The surface this nanobody covered combined an alanine-rich helical face, a neighbouring strand and a proline-containing loop, with several arginines among the nonpolar groups. It belonged to a PPOX class probable FMN-dependent enzyme from Thermomonosporaceae. All structures and binding effects here were computed, not measured.

Target sequence: MAGESLSDYEHDAVDSVERLREVYGEPNRLVIDKVADRLDATTARFVAASSLVIVGSQGADGRLDVSPRGGPPGFVRVLGERLLAMPDAKGNRRLDTLRNVAETGRVGMLFLVPGRPDTIRVNGRALISMRPELLERMPTEGGRPNAVLLVEPREVFMHCPRALNFSGAWKPEEWLAPGAAPSGGEMLAARMAELGRDLTAAHAEP

Starting nanobody: QVQLVESGGGLVQAGGSLRLSCAASGSLSYIYLMGWYRQAPGKQRELVAAIFLDGFKMYADSVKGRFTLSRDNAKNTVYLQMNSLKPEDTAVYYCNVATRREYWGQGTQVTVSS

Structure prediction before any mutation:
């Protein structure tokens, strides 16, 4: 057998918020009040300074996607208190994020500034635009983008810095040696071998 | 490196106007924000106005409707038009340019007499 499964734990799983509150209690007023429905000057500046963003999305069928996006500071454009724009760089044509947004109009974003433990969450509504004048305004390092993800913030708040501090993400002295974890190439090769001979054709790109 | 040259401060009567300018030069890649901060004696430095890469502007609540930020891209210069000045606007005003590093001007004194 391949170890445990999720079904092994279903009979006594926590299935209500009330049970969670019995253990965790209620959030204090500061935790509640820190959530804004728009960018202010400080959160807008943080978003603009971010060079790394984690984007979560959900499709109409409930399927989730989470993927990183990166660029130089300013790659996520602040167009207004209630509008962000992130140009879509050319990718592997899976389109998981863009498909999900096209179907549901919802996105969650976690903004990171490398070297700082603070993060900002922006959850909200989103649209995909291919308006030509918008694409021309927002060149990427790969040139003119194919689309722009437009985001209307609905929840904007600072995230506790504990995870980044705890993980040592910005502390090079705590990182694993280069060979201690498998590379992406190693993981891909293992997957292709598991699937057989026809798998390498998908890797070739013109 | 970015270098900032500020001008336009001075002494003015309440209700008057001043125009600050800040010319930026040097390595200007990855500018995502330009603007002005101010610091009054004994107080923390506070944002006054900022302009983002695509031209969106934000102002501190205390100056909205009285101050206008503008930018001349050909000269890499930002301007702060300060109208209807009040004694509480008295402070040293600092130009700020944000890239991968933050750059600050030397500061220019604005004094508003009652």
């Amino acid at each position: 057998m391949a170890g445990e499964s999720l079904s092994d734990y279903e009979h006594d799983a926590v299935d209500s918020v009330e049970r969670l509150r019995e253990v965790y209690g209620e959030p204090n007023r500061l935790v509640i009040d820190k959530v804004a429905d728009r960018l202010d000057a400080t959160t807008a500046r943080f978003v603009a300074a971010s060079s790394l963003v984690i984007v979560g999305s959900q499709g109409a069928d409930g399927r989730l996607d989470v993927s990183p996006r990166g660029g130089p500071p300013g790659f996520v454009r602040v167009l207004g208190e209630r509008l962000l724009a992130m140009p879509d760089a050319k990718g592997n044509r899976r389109l998981d994020t863009l498909r999900n947004v096209a179907e549901t109009g919802r996105v969650g974003m976690l903004f990171l500034v490398p070297g700082r433990p603070d993060t900002i969450r922006v959850n909200g509504r989103a649209l995909i635009s291919m308006r030509p004048e918008l694409l021309e305004r927002m060149p990427t390092e790969g040139g003119r983008p194919n689309a722009v993800l437009l985001v209307e913030p609905r929840e904007v708040f600072m995230h506790c810095p504990r995870a980044l501090n705890f993980s040592g993400a910005w502390k090079p002295e705590e990182w694993l040696a280069p060979g201690a974890a498998p590379s992406g190439g190693e993981m891909l090769a293992a997957r292709m071998a598991e699937l057989g001979r026809d798998l390498t054709a998908a890797h070739a790109e013109p | 490196q970015v270098q900032l040259v500020e001008s336009g401060g001075g002494l003015v009567q309440a209700g008057g106007s001043l125009r600050l300018s800040c010319a930026a030069s040097g390595s200007l890649s990855y500018i995502y924000l330009m603007g002005w901060y101010r610091q009054a004696p004994g107080k923390q430095r506070e944002l006054v106005a900022a302009i983002f890469l695509d031209g969106f502007k934000m102002y501190a609540d205390s100056v909205k409707g009285r101050f206008t930020l503008s930018r001349d891209n050909a000269k890499n210069t930002v301007y702060l038009q300060m109208n209807s000045l009040k004694p509480e606007d008295t402070a040293v005003y600092y130009c700020n340019v944000a890239t991968r590093r933050e750059y600050w001007g030397q500061g220019t004194q604005v004094t508003v007499s009652s």

At the start, the binder's CDR1 lay against the helix and loop, while CDR2 reached from the helix to the strand. Each round mutated the incumbent, meaning the best binder so far.

In round 1, Y30M/M58I/R100F likely disfavored complex formation strongly. Binder Tyr30 and Arg100 had rested on target Pro72 and Pro73, and binder Met58 on target Asp40 and Ala41. The variant could not be placed reliably, so contacts could not show which mutation hurt.

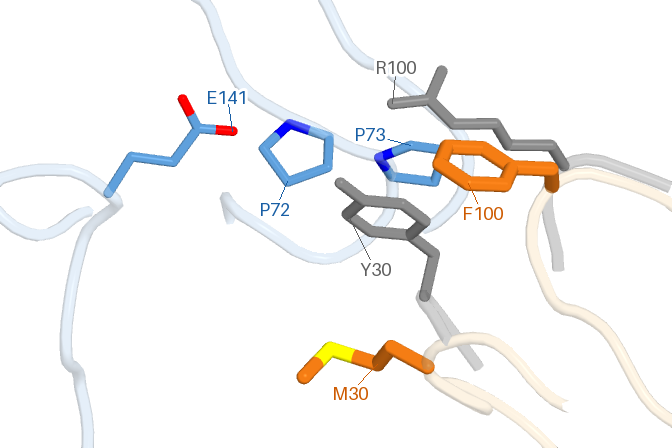
R100F and Y30M overlaid on the earlier pose near target Pro72, Pro73 and Glu141, with old side chains gray, new ones orange and target residues blue. The close-ups each come from a single predicted structure, whose polar contacts are dashed; the discussion ignores those that don't recur across predictions.

Round 2's D54E/A98L variant was predicted to bind less tightly than the incumbent. Binder Glu54 kept the aspartate's salt bridge to target Arg77 and reached Met138, but lost the bridge to Arg137. Binder Leu98 made new contact with target Ala48 and Pro73, while binder Tyr32 came off Ala48. The leucine and tyrosine may have competed for space.

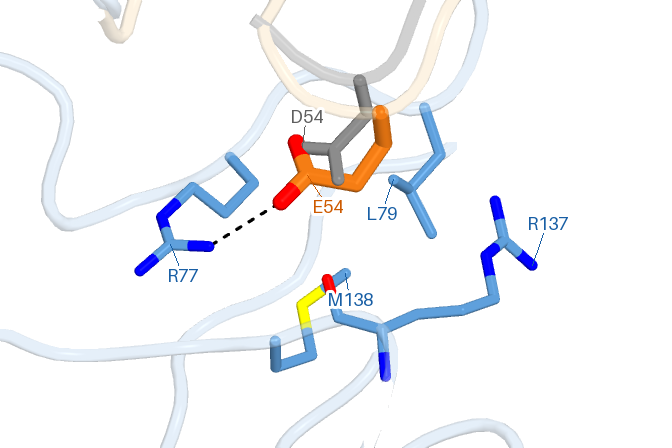
D54E beside target Arg77, Leu79, Arg137 and Met138.

Round 3 assessed Y32A/D54E, and the modelled binder fell far short of the incumbent. Binder Tyr32 had covered target Ala48, Ala49, Pro73 and Gly74, whereas alanine reached only Ala48. Since binder Glu54 held both salt bridges this time, the uncovered nonpolar patch seemed the likelier cause.

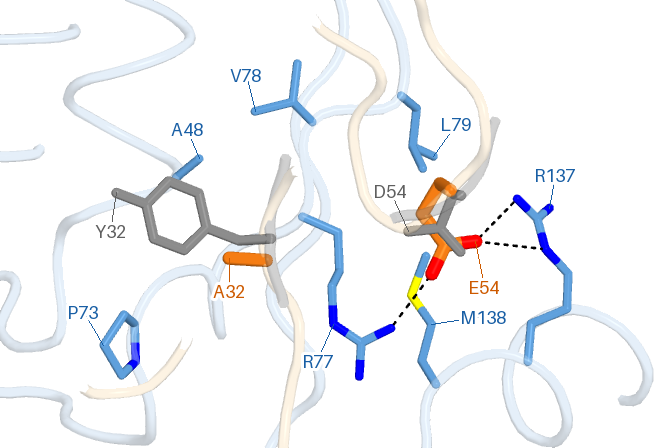
Y32A and D54E with target Ala48, Pro73, Arg77 and Arg137.

When Y30E/F52Y/F56Y was introduced in round 4, the predicted complex was much weaker, with no dependable pose. Binder Phe52 had nestled among target Ala44, Arg45, Ala48 and Val78, and binder Phe56 along target Val78 to Glu81. An added hydroxyl may have suited the Phe52 site poorly, though the new charge near target Pro72 was another suspect.

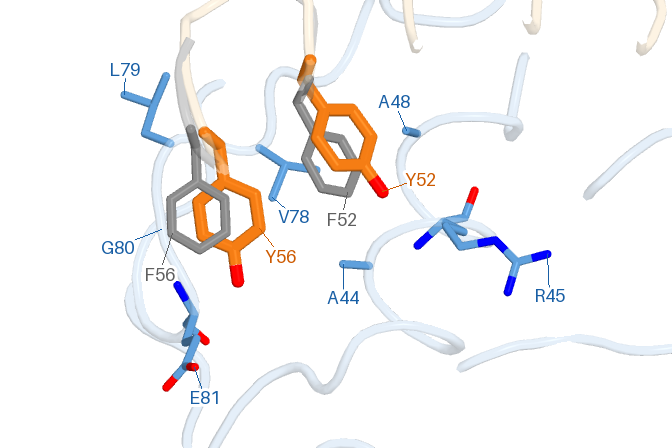
F52Y and F56Y overlaid on the earlier pose near target Ala44, Ala48, Val78 and Leu79.

In round 5, Y32S/F56G/M58N probably made complex formation much less favorable. No convincing arrangement emerged. Small or polar residues replaced three large side chains that had covered the target's loop, strand and helix, presumably removing too much nonpolar contact at once.

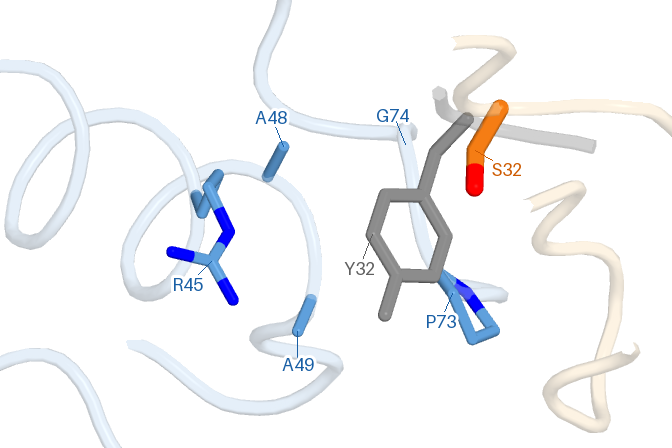
Y32S overlaid on the earlier pose near target Ala48, Ala49, Pro73 and Gly74.

The Y32G/F52G/D54N variant of round 6 was expected to bind far less tightly than the incumbent. Its position on the target was uncertain. The glycines removed both rings that had met target Ala48, and asparagine lacked the charge that had paired with target Arg77 and Arg137. Any of these losses could have mattered.

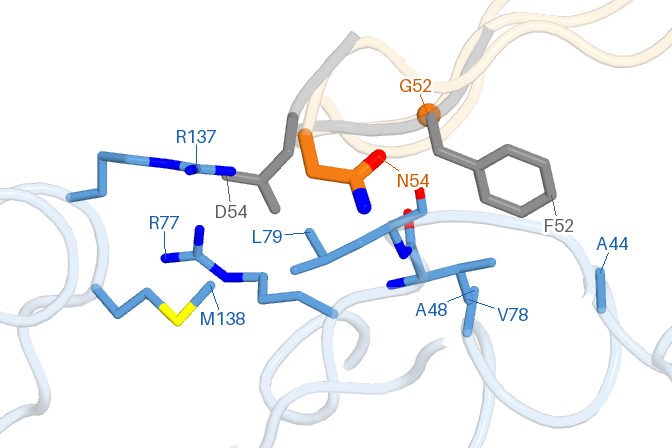
D54N and F52G overlaid on the earlier pose near target Ala48, Arg77, Val78 and Arg137.

Round 7 tested Y30I/D54Y, which greatly underperformed the incumbent in the prediction. Binder Tyr30 had touched target Pro72, and binder Asp54 had bridged target Arg77 and Arg137. Trading that acid for a bulky neutral ring was a plausible cost, but no reliable pose was available to check it.

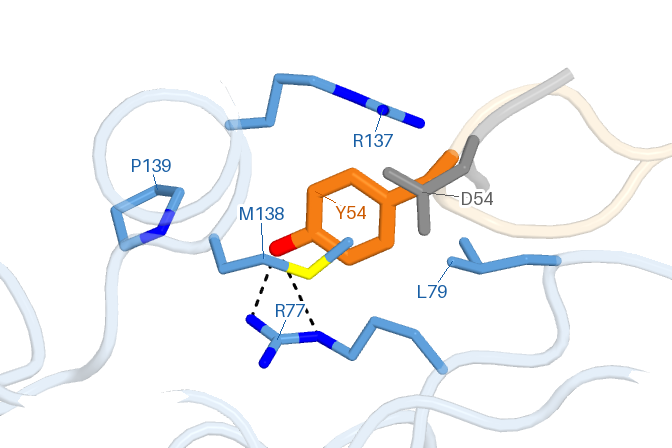
D54Y beside target Arg77, Leu79 and Arg137.

With Y30R/Y32M/F56W in round 8, the computed complex was much weaker. Binder Arg30 hydrogen-bonded to the backbone of target Pro73 and Gly74, but brought positive charge close to Arg77. Binder Met32 retained only Pro73 from the tyrosine's target patch. Binder Trp56 added target Ala44 to the phenylalanine's contacts, apparently too little to offset the repulsion and lost coverage.

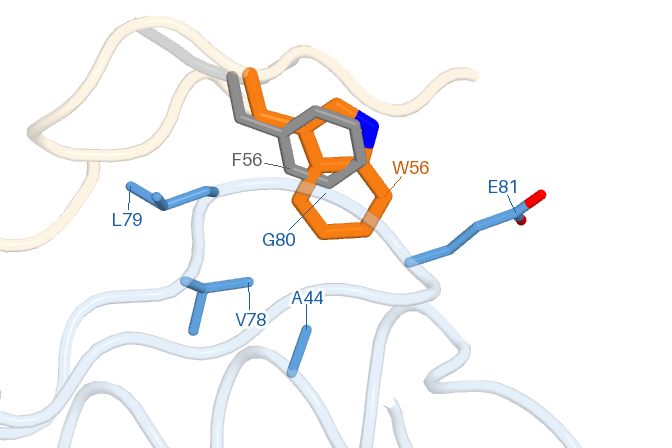
F56W with target Ala44 and Val78 through Glu81.

In round 9, D54E/F56V likely favored complex formation, and the variant became the incumbent. Binder Glu54 preserved the salt bridges to target Arg77 and Arg137. Binder Val56 kept target Leu79 and Gly80 but gave up Val78 and Glu81, while binder Met58 gained target Ala44 and Glu81. The smaller valine may have let the methionine settle, but those gains had also appeared in round 3 with binder Phe56 present, so contacts did not fully explain the improvement.

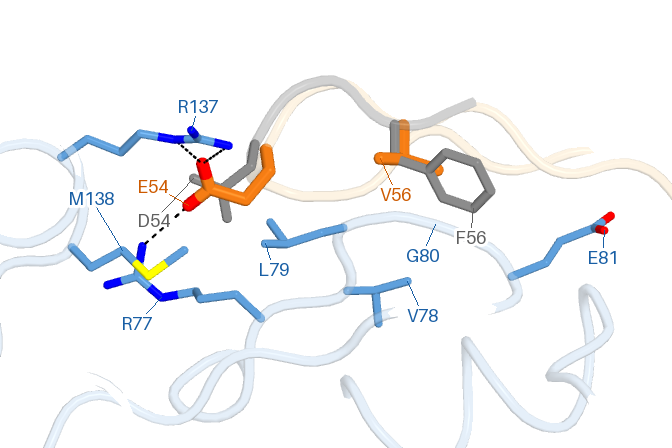
D54E and F56V with target Arg77, Leu79, Gly80 and Arg137.

Round 10's L33K/L53E/N96Y variant was predicted to bind far more loosely than the new incumbent, and it found no trustworthy pose. Binder Leu33 had lain against target Arg45, to which binder Asn96 hydrogen-bonded, and binder Leu53 against target Arg77. Lysine may have repelled Arg45 and tyrosine disrupted the hydrogen bond. An acid near Arg77 did not rescue the combination.

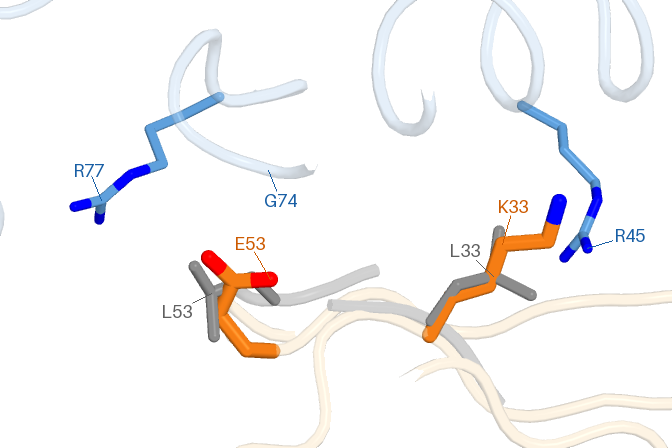
L53E and L33K overlaid on the earlier pose near target Arg45, Gly74 and Arg77.

Round 11 assessed F52Y/L53V/V56T, and the modelled binder trailed the incumbent badly, with its placement unresolved. As in round 4, a hydroxyl was added to binder Phe52. Threonine also brought polarity where valine had met target Leu79 and Gly80, and the side chain facing target Arg77 was shortened. Polar groups at nonpolar contacts were a possible explanation.

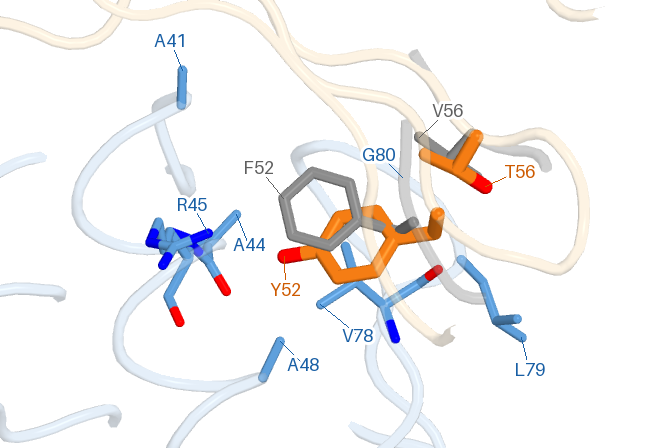
F52Y and V56T overlaid on the earlier pose near target Ala44, Ala48, Leu79 and Gly80.

When L33Q/F52D went in for round 12, the predicted complex was far weaker and had no well-defined geometry. Both original side chains had leaned on target Arg45. Aspartate might in principle pair with that arginine, but it probably could not replace a ring against target Ala44, Ala48 and Val78, where burying a charge would be costly.

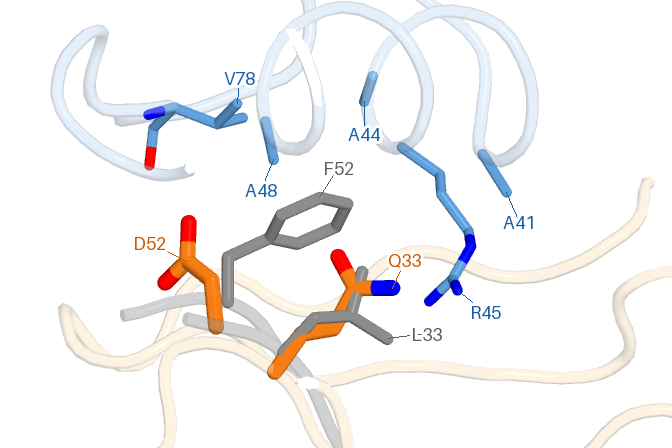
F52D and L33Q overlaid on the earlier pose near target Ala44, Arg45, Ala48 and Val78.

In round 13, Y32R/F52L/V56Q likely hindered complex formation severely. Without a credible pose, the reasons remained guesses. Arginine brought charge to the nonpolar patch around target Ala48 and Pro73, leucine offered less surface than binder Phe52, and glutamine put a polar group by target Leu79.

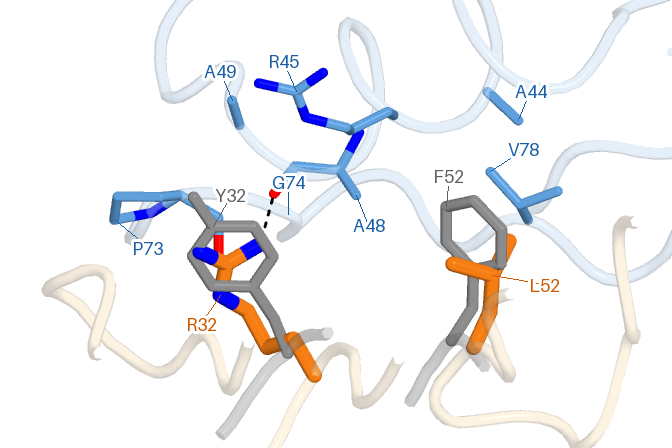
Y32R and F52L with target Arg45, Ala48, Pro73 and Val78.

The Y32A/L53I/A98L variant of round 14 was predicted to bind more tightly than the incumbent and replaced it. Binder Ala32 only grazed the tyrosine's old patch, but binder Leu98 now covered target Ala49 and Pro73. Binder Ile53 stayed against target Arg77, and binder Arg100 gained target Pro72. Y32A and A98L had each appeared separately in losing variants, which suggested that they worked as a pair, with one vacating space and the other filling it. A contribution from L53I or the inherited F56V could not be excluded.

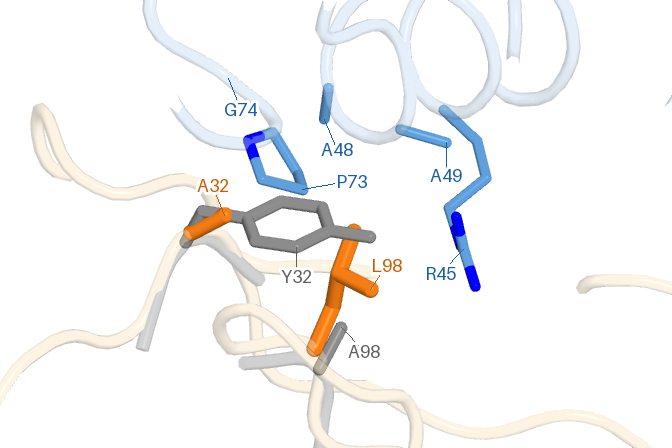
Y32A and A98L with target Ala48, Ala49, Pro73 and Gly74.

Round 15 tested L33A/M34A/T99S, and the modelled binder outperformed the incumbent, so these mutations were kept. Binder Ala33 only brushed target Arg45, where leucine had made firm contact. Binder position 34 had no lasting target contact before or after, and position 99 remained at the fringe of target Pro73. Elsewhere, binder Leu98 gained target Arg45, binder Ala32 gained target Pro73 and binder Leu47 gained target Thr42, while binder Tyr30 and Arg100 left target Pro72. Trimming side chains may have let the binder reseat on the helix, although no single mutation could be credited.

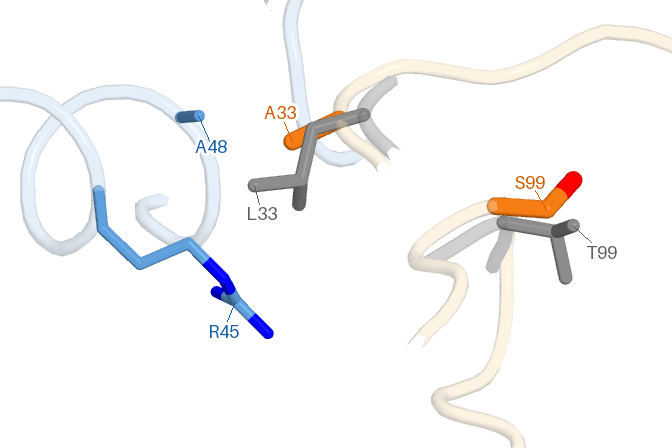
L33A and T99S with target Arg45 and Ala48.

That variant was the best overall, with a confidently modelled interface and far better predicted binding than the start. It carried Y32A/L33A/M34A/L53I/D54E/F56V/A98L/T99S.

Final nanobody: QVQLVESGGGLVQAGGSLRLSCAASGSLSYIAAAGWYRQAPGKQRELVAAIFIEGVKMYADSVKGRFTLSRDNAKNTVYLQMNSLKPEDTAVYYCNVLSRREYWGQGTQVTVSS

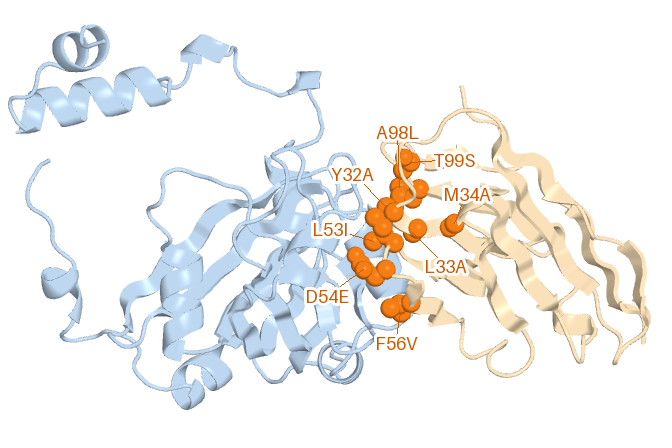
The whole final complex, with the target pale blue, the binder pale orange and side chains that differ from the start as orange spheres.

Overall, the predictions favored a nonpolar centre with polar partners for the target's arginines. The centre comprised binder Phe52 against target Ala44, Arg45, Ala48 and Val78, and one large side chain over target Ala49 and Pro73, best supplied by binder Leu98 alongside alanines at 32 and 33. Aliphatic side chains at binder positions 47, 53 and 56, together with Met58, extended the coverage along the helix and strand.

Around that centre, the preferred models kept an acid at binder position 54 for target Arg77 and Arg137. In the final one, binder Tyr37 and Asn96 hydrogen-bonded to target Arg45, and binder Glu102 formed a salt bridge with it. Binder Arg100 paired with target Glu141, and binder Tyr30 hydrogen-bonded to the backbone of target Pro73.

Although mutations always came in groups, the predictions argued against replacing binder Phe52, neutralizing position 54, making position 56 polar, or adding positive charge near target Arg45 or Arg77. They also disfavored leaving the patch around target Pro73 either bare or crowded.